This site on the Bacteroidota UPF0102 protein UZ11_BCD004000653 poses a problem of mixed chemistry. A helix and neighbouring strands present hydrophobic side chains among charged and polar ones, so a binder has to cover the former without stranding the latter.

Target sequence: MKSNRLIGEKGESIACQYLIEHGYTLLERNWTVGHKEIDIICKDDDLYVFVEVKTRKVLKQGLPEESISEQKIKSVTDAALIFLEDKKYKDIRFDVISIILKNESQFELLHIKDAFY

Starting nanobody: EVQLLESGGGLVQAGDSLRLSCAASGRTFSISAMGWFRQAPGKEREFVAAILLIFGTTYYADSVKGRFTISRDNAKNTVYLQMNSLKPEDTAIYYCAAAPFPTSGGSFPPEEFGYWGQGTQVTVSS

Modelled complex:
């Protein structure tokens, strides 16, 4: 059985490659400030997008996108503002990419745009 | 661990074509990109081509664009480098490489690749 860390790393790789394939510019992965972490920071043209990646195996209960606590939302939004302190921007977006790993080569992916604020 | 085995090198004449293969074995779940680097005598190892294994996005060094094509056979965990219109300056040892996380948007520095093959010689005579 694959470790939870390995499963999470695979999910993040899938999410990064999905965003690249869909025309996003990848800026950062696993960006940290203090105790806060943002899984992926990217741009859709001029729009900054902060992405939380949730990964589950098909044998686990629940869907990955169901469990973003208010505490996690606060942490990600605070970190995003710190990231943007030295940048010009008009708007930002917070997304979730939900991934269900079915086996070594198969997955299901849902990109939830504007998932929280 | 991941093991990479290159094949397909050889001696050819300028203008010829050659196809390199790289078979990956072991813990292939943990890799997300594969590619090719080359090293001519007395020079630094340089990026040639890469493919992202999930969606098949490809990247090429400017010196090989239009002449080389990277591809993958998912069922065989194998990547290929089709090299057309070969030139003497393509002479090098070609190395297959694999990485867990090439997330740098088209930048493929050798230090991001954790697994390397032993290399296969390509010699292009004029």
């Amino acid at each position: 059985m694959k470790s939870n860390r390995l499963i999470g790393e695979k999910g993040e790789s899938i999410a990064c490659q999905y965003l690249i394939e869909h025309g996003y510019t990848l800026l950062e992965r696993n960006w940290t400030v203090g105790h806060k972490e943002i899984d992926i920071i990217c741009k859709d043209d001029d729009l900054y997008v902060f992405v939380e990646v949730k990964t589950r195996k098909v044998l686990k209960q629940g869907l990955p996108e169901e469990s973003i606590s208010e505490q996690k939302i606060k942490s990600v939004t605070d970190a995003a503002l710190i990231f943007l302190e030295d940048k010009k921007y008009k708007d930002i977006r917070f997304d979730v990419i939900s991934i269900i790993l079915k086996n070594e080569s198969q997955f299901e992916l849902l990109h939830i745009k504007d998932a929280f604020y | 661990e991941v093991q990479l085995l290159e094949s397909g090198g050889g001696l050819v004449q300028a203008g010829d074509s050659l196809r390199l293969s790289c078979a990956a074995s072991g813990r292939t779940f943990s890799i997300s990109a594969m590619g090719w680097f080359r090293q001519a005598p007395g020079k630094e190892r340089e990026f040639v081509a890469a493919i992202l294994l999930i969606f098949g996005t490809t990247y090429y060094a400017d010196s090989v664009k239009g002449r080389f094509t990277i591809s993958r056979d998912n069922a065989k965990n194998t990547v290929y480098l089709q090299m057309n219109s070969l030139k003497p300056e393509d002479t090098a040892i070609y190395y297959c490489a694999a990485a867990p996380f090439p997330t740098s948007g088209g930048s493929f520095p050798p230090e991001e690749f954790g697994y390397w093959g032993q290399g296969t010689q390509v010699t292009v005579s004029s």

All structures and effects on binding here are computed, not measured. Numbering runs sequentially along each chain, without an antibody scheme.

Initially, the binder's CDR1 places Phe29 against target Lys2, Leu6 and Lys10. In CDR2, Leu52, Ile54 and Phe55 gather around target Gln17, while CDR3 reaches target Glu9, Ser13 and Arg29 through Phe101. Each variant is built on the best design so far, called the parent sequence.

## Variant 1

F101T with G105K, both in CDR3, scores above the starting design and becomes the parent sequence. Thr101 trades the ring's packing for a hydrogen bond to target Ser13. Lys105 bonds to the backbone of target Tyr24, whereas glycine had no lasting contact. Either new polar interaction could explain the gain.

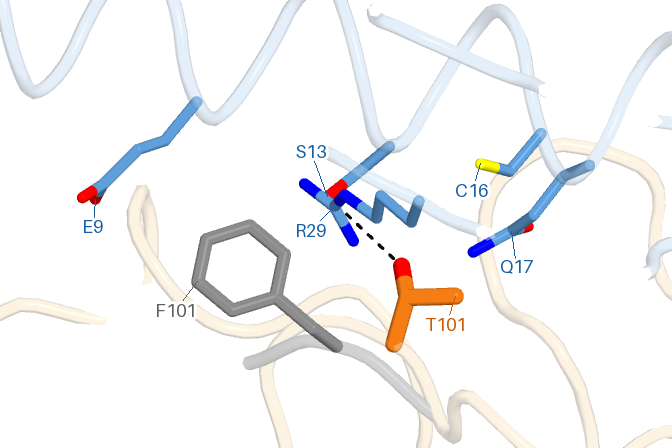
F101T beside target Glu9, Ser13 and Arg29, with the old side chain gray, the new one orange and target residues blue. In every panel, a dashed line is a polar contact in that particular model; some don't hold up in repeat predictions, and the text doesn't count them.

## Variant 2

The CDR1 replacements R27Q and S32N score above the parent sequence and are kept. Position 27 makes no steady contact either way. Asn32 retains serine's bonds to target Lys10 and Gln17, adds one to Ser13, and rests against Lys10 and Ser13. Binder Leu52 also gains packing against target Ile20. The longer amide is the likelier contributor, though it is not tested alone.

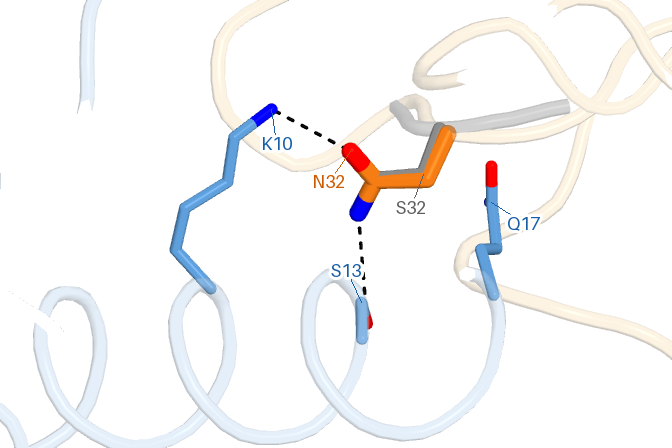
S32N with target Lys10, Ser13 and Gln17.

## Variant 3

F29W in CDR1 plus L53F in CDR2 scores below the parent sequence. Trp29 reaches target Glu104 but loses Leu6 and the backbone bond to Lys10, suggesting that the bigger ring sits differently. A backbone bond from Phe53 to target Gln17 and new contact between binder Thr103 and target Arg29 apparently do not compensate.

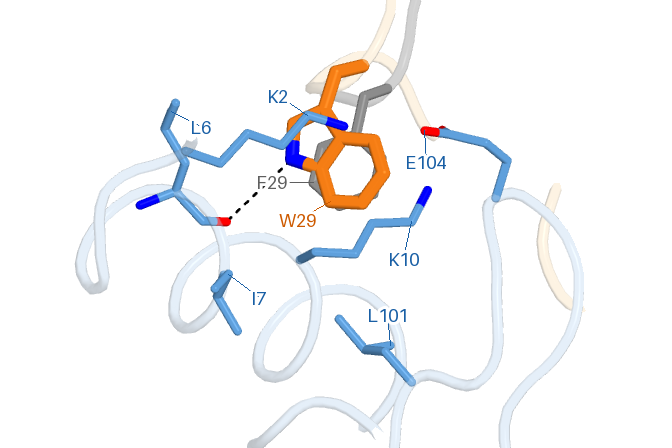
F29W among target Lys2, Leu6, Lys10 and Glu104.

## Variant 4

With I54Q and K105W, the design scores far below the parent sequence. Ile54 had nestled against target Ser13, Ile14, Gln17 and Phe107, a partly greasy patch that may suit an amide poorly. Lys105 had only grazed target Leu26 and Leu27. The variant cannot be placed reliably, so its contacts are unknown.

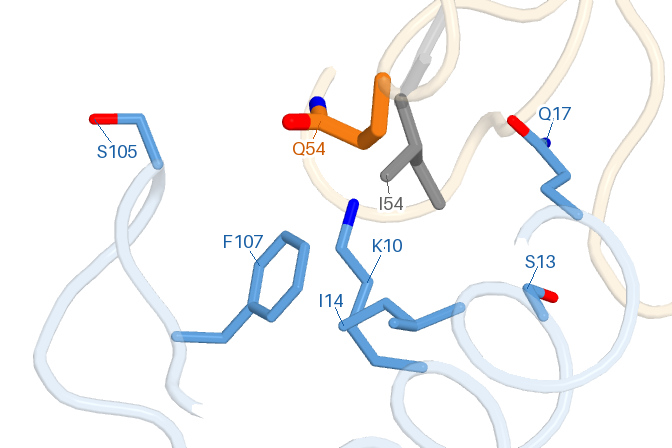
I54Q laid onto the parent's pose, near target Ile14, Gln17 and Phe107.

## Variant 5

I31V in CDR1 and T57G in CDR2 score far below the parent sequence, with no dependable model of the complex. Ile31 had merely brushed target Lys10, but Thr57 had hydrogen-bonded to target Glu21. Glycine removes that hydroxyl and loosens the backbone, making it the stronger suspect.

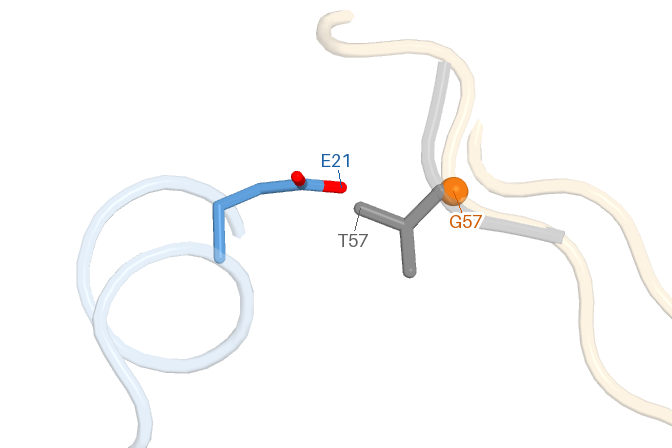
T57G opposite target Glu21.

## Variant 6

Pairing F55L with T57S in CDR2 scores far below the parent sequence and leaves the binding geometry uncertain. Phe55 had covered target Gln17, Tyr18, Glu21 and Phe107, and leucine may fit those aromatic neighbours less well. Serine keeps a hydroxyl for Glu21, but may position it less firmly than threonine.

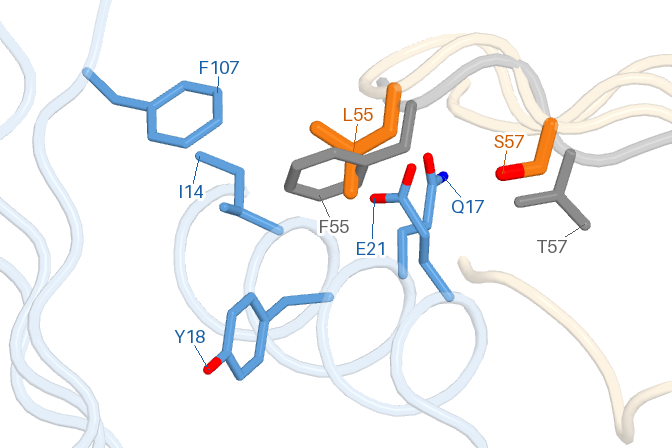
F55L and T57S with target Gln17, Tyr18, Glu21 and Phe107.

## Variant 7

P100D and S104N, both in CDR3, score above the parent sequence and carry forward. The old residues made only glancing contact. Asp100 now hydrogen-bonds to target Ser13 and forms a salt bridge with target Arg29. Asn104 lies against target Ile20 and bonds to the Leu26 backbone. Both plausibly help by engaging nearby polar groups.

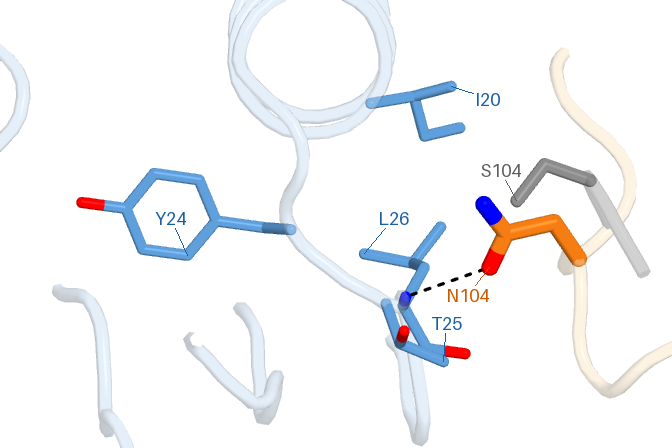
S104N beside target Ile20, Tyr24, Thr25 and Leu26.

## Variant 8

L52D with N104Y scores far below the new parent sequence, and no credible pose emerges. Aspartate puts a charge where Leu52 met target Gln17 and Ile20, which is probably costly to bury. Tyrosine may be too bulky to reproduce Asn104's bond to the target Leu26 backbone.

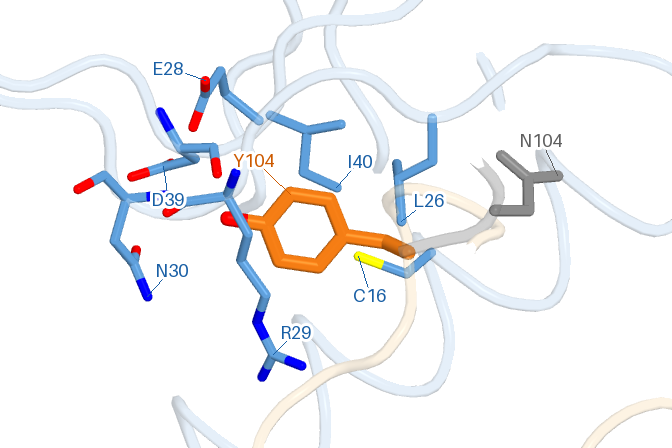
N104Y laid onto the parent's pose, near target Cys16, Leu26 and Arg29.

## Variant 9

Combining I31L and I54T scores far below the parent sequence, without a trustworthy pose. Ile31 had no persistent contact, so suspicion falls on position 54. Threonine keeps isoleucine's branching but offers less hydrocarbon to target Ile14 and Phe107.

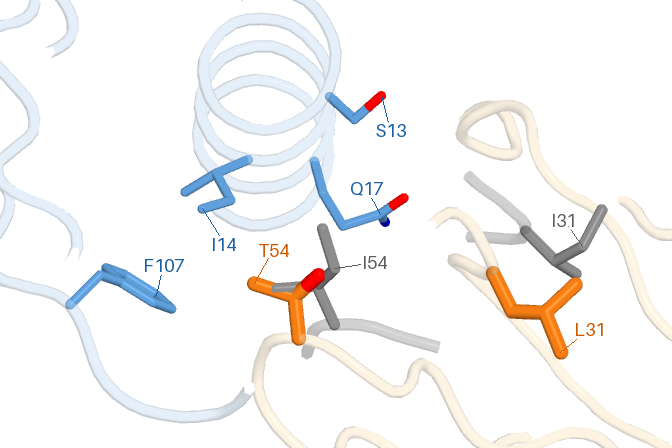
I54T and I31L with target Ser13, Ile14, Gln17 and Phe107.

## Variant 10

In CDR1, S30Y and N32V score far below the parent sequence, and the complex is unresolved. Valine cannot supply Asn32's side-chain hydrogen bonds to target Lys10 and Ser13. Tyrosine also adds bulk where Ser30 just skimmed target Leu6, so either replacement could be responsible.

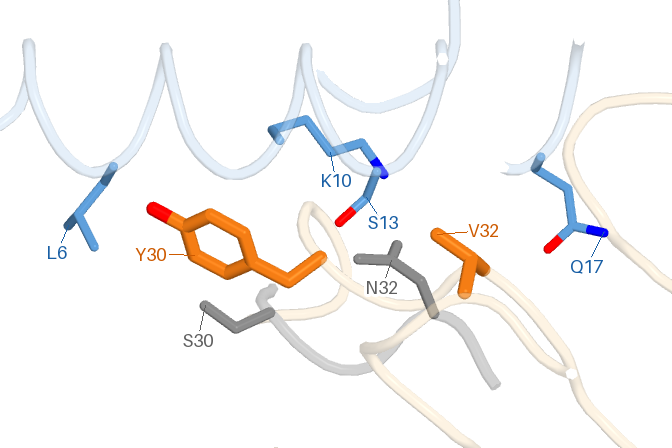
N32V and S30Y with target Leu6, Lys10, Ser13 and Gln17.

## Variant 11

F29S, together with E112D in CDR3, scores below the parent sequence. Ser29 loses the ring's hold on target Lys2, Leu6 and Lys10, while position 112 has no steady contact before or after. Binder Asn32 also loses its bonds to target Lys10 and Ser13, and Thr57 its bond to Glu21. Although binder Asp100 and Asn104 gain hydrogen bonds, the losses suggest that Phe29 steadies the wider interface.

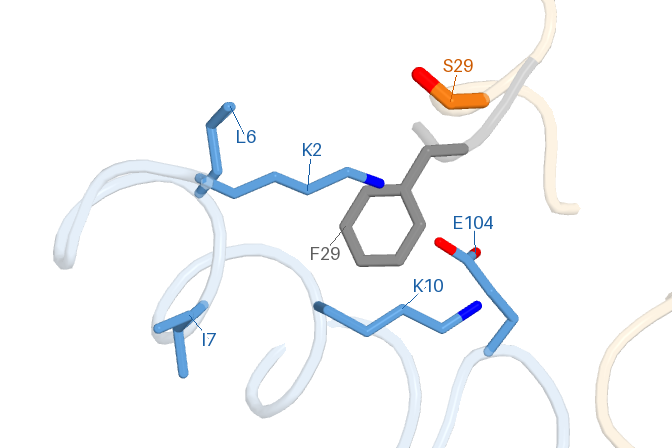
F29S near target Lys2, Leu6 and Lys10.

## Variant 12

F29D plus I54S scores far below the parent sequence and cannot be positioned with confidence. Small polar groups replace the hydrophobic side chains facing target Leu6 and the Ile14/Phe107 patch, probably undermining CDR1 and CDR2 together.

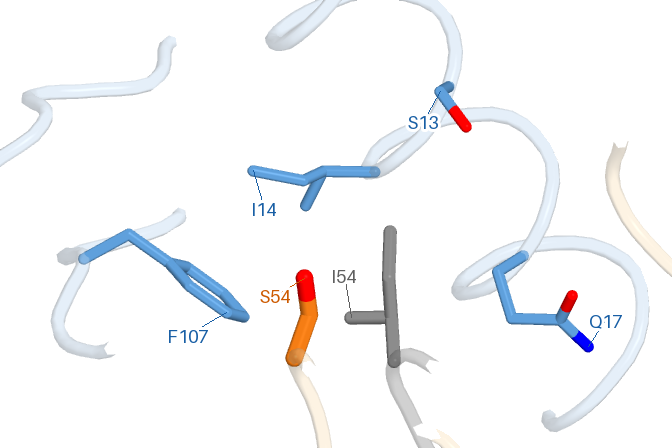
I54S with target Ser13, Ile14, Gln17 and Phe107.

## Variant 13

The variant carrying F29H and T57V scores far below the parent sequence, with no reliable pose. Histidine offers target Leu6 and the nearby lysines a smaller, more polar ring. Valine mimics threonine's shape but cannot hydrogen-bond to target Glu21. Both changes may matter.

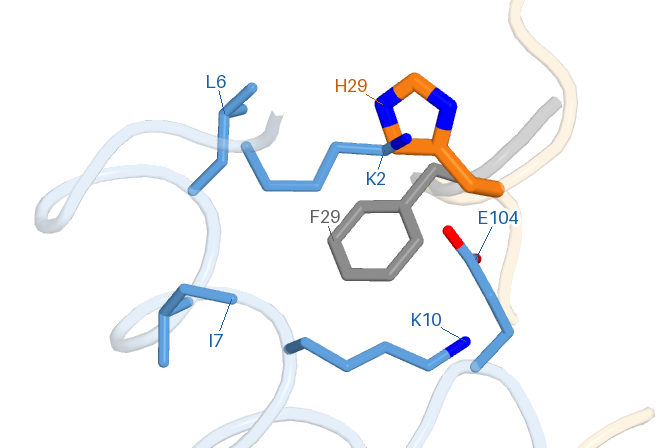
F29H laid onto the parent's pose, near target Lys2, Leu6 and Lys10.

## Variant 14

N32S and T101F restore starting residues and score below the parent sequence. Ser32 keeps only its backbone bond to target Gln17. Phe101 gives up threonine's bond to Gln17 and leans on target Arg29, while binder Asp100 loses both Ser13 and its Arg29 salt bridge. The ring may be competing with the aspartate for space.

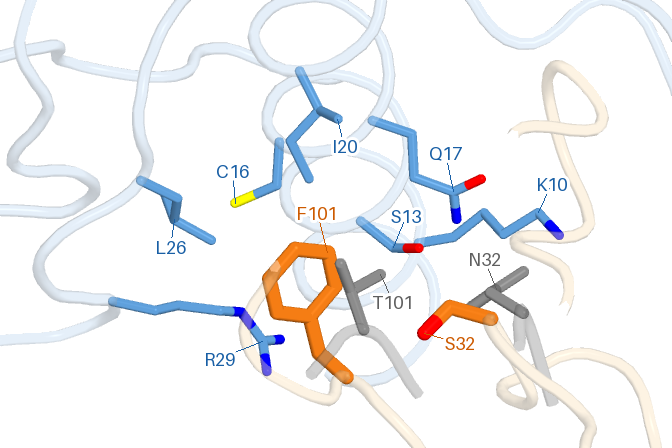
T101F and N32S among target Lys10, Ser13, Gln17 and Arg29.

## Variant 15

I54R with D100S scores far below the parent sequence and yields no convincing complex. Arginine brings a long, charged side chain to target Ile14 and Phe107, probably a poor match. Serine also removes the charge that paired with target Arg29.

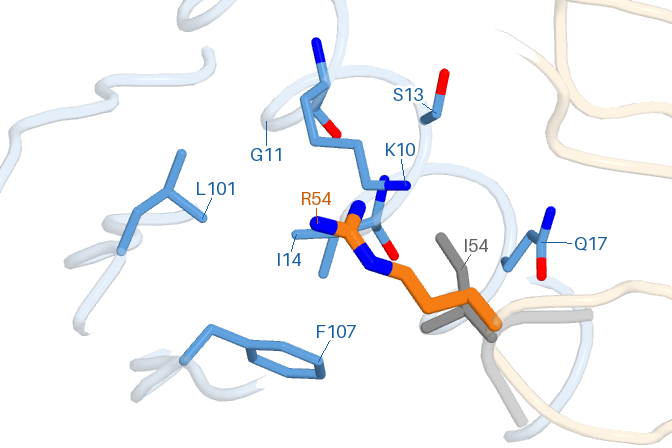
I54R laid onto the parent's pose, near target Lys10, Ile14 and Phe107.

## Variant 16

Together, N32S and F55S score far below the parent sequence, and the placement is uncertain. They remove the amide serving target Lys10 and Ser13 and the ring against target Tyr18 and Phe107. Variant 14 retains a pose with N32S, which points tentatively to the lost ring.

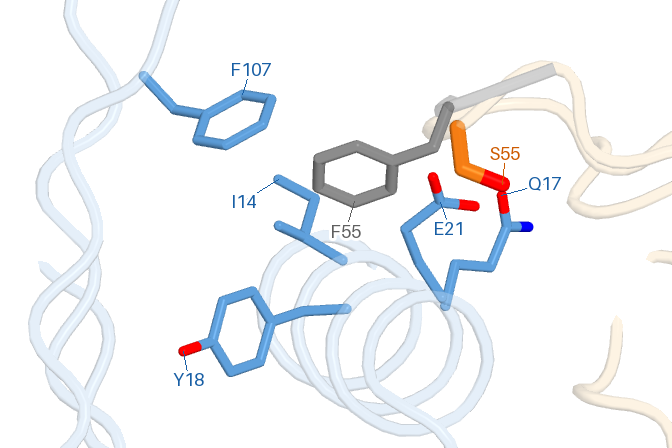
F55S laid onto the parent's pose, near target Tyr18, Glu21 and Phe107.

## Variant 17

F29L alongside F55R scores far below the parent sequence, again without a dependable pose. Leu29 stays hydrophobic but lacks a flat face for target Lys2, Leu6 and Lys10. Arg55 could in principle pair with target Glu21, yet probably substitutes poorly for a ring beside Tyr18 and Phe107.

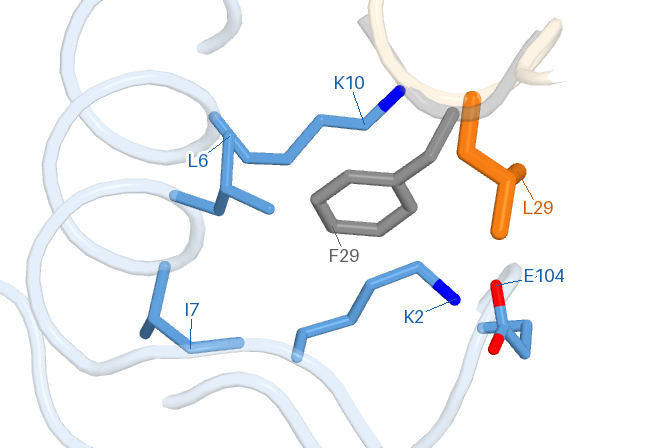
F29L laid onto the parent's pose, near target Lys2, Leu6 and Lys10.

## Variant 18

The CDR3 pair D100R and T103L scores below the parent sequence. Arg100 forms a salt bridge with target Glu9 but abandons Ser13 and Arg29, apparently a poor exchange. Leu103 finds no lasting partner, where threonine had lightly touched target Leu26.

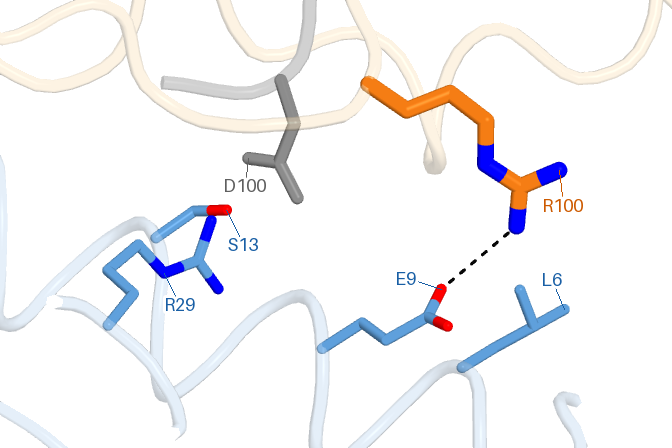
D100R with target Glu9, Ser13 and Arg29.

## What the predictions favor

Variant 7 is the best overall, carrying R27Q, S32N, P100D, F101T, S104N and G105K. It scores far above the start, and its predicted interface is moderately confident.

Final sequence: EVQLLESGGGLVQAGDSLRLSCAASGQTFSINAMGWFRQAPGKEREFVAAILLIFGTTYYADSVKGRFTISRDNAKNTVYLQMNSLKPEDTAIYYCAAADTPTNKGSFPPEEFGYWGQGTQVTVSS

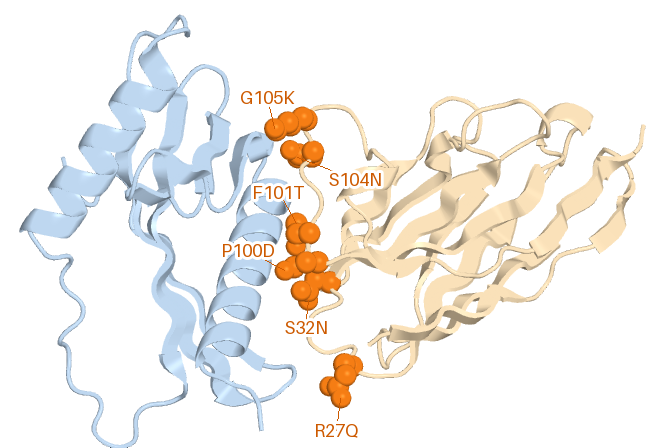
The final complex, with the target pale blue, the binder pale orange and side chains that differ from the start as orange spheres.

The predictions favor hydrophobic anchors along the target helix: binder Phe29 against Leu6 and nearby lysines, Leu52 against Ile20, Ile54 against Ile14 and neighbouring Phe107, and Phe55 against Tyr18 and Phe107.

Around these, they favor compact polar side chains with specific partners: binder Asn32 for target Lys10 and Ser13, Thr57 for Glu21, Asp100 for Ser13 and Arg29, Thr101 for Gln17, and Asn104 for the Leu26 backbone. In the final model, the longer binder Lys105 reaches target Leu27 and pairs with Glu28.

Because the replacements come in pairs, each individual preference is an inference. Taken together, the predictions argue against shrinking the anchors or making them polar, removing the hydrogen-bonding groups at binder positions 32 and 57, reversing the charge at 100, or crowding 101, 104 and 105 with aromatic rings.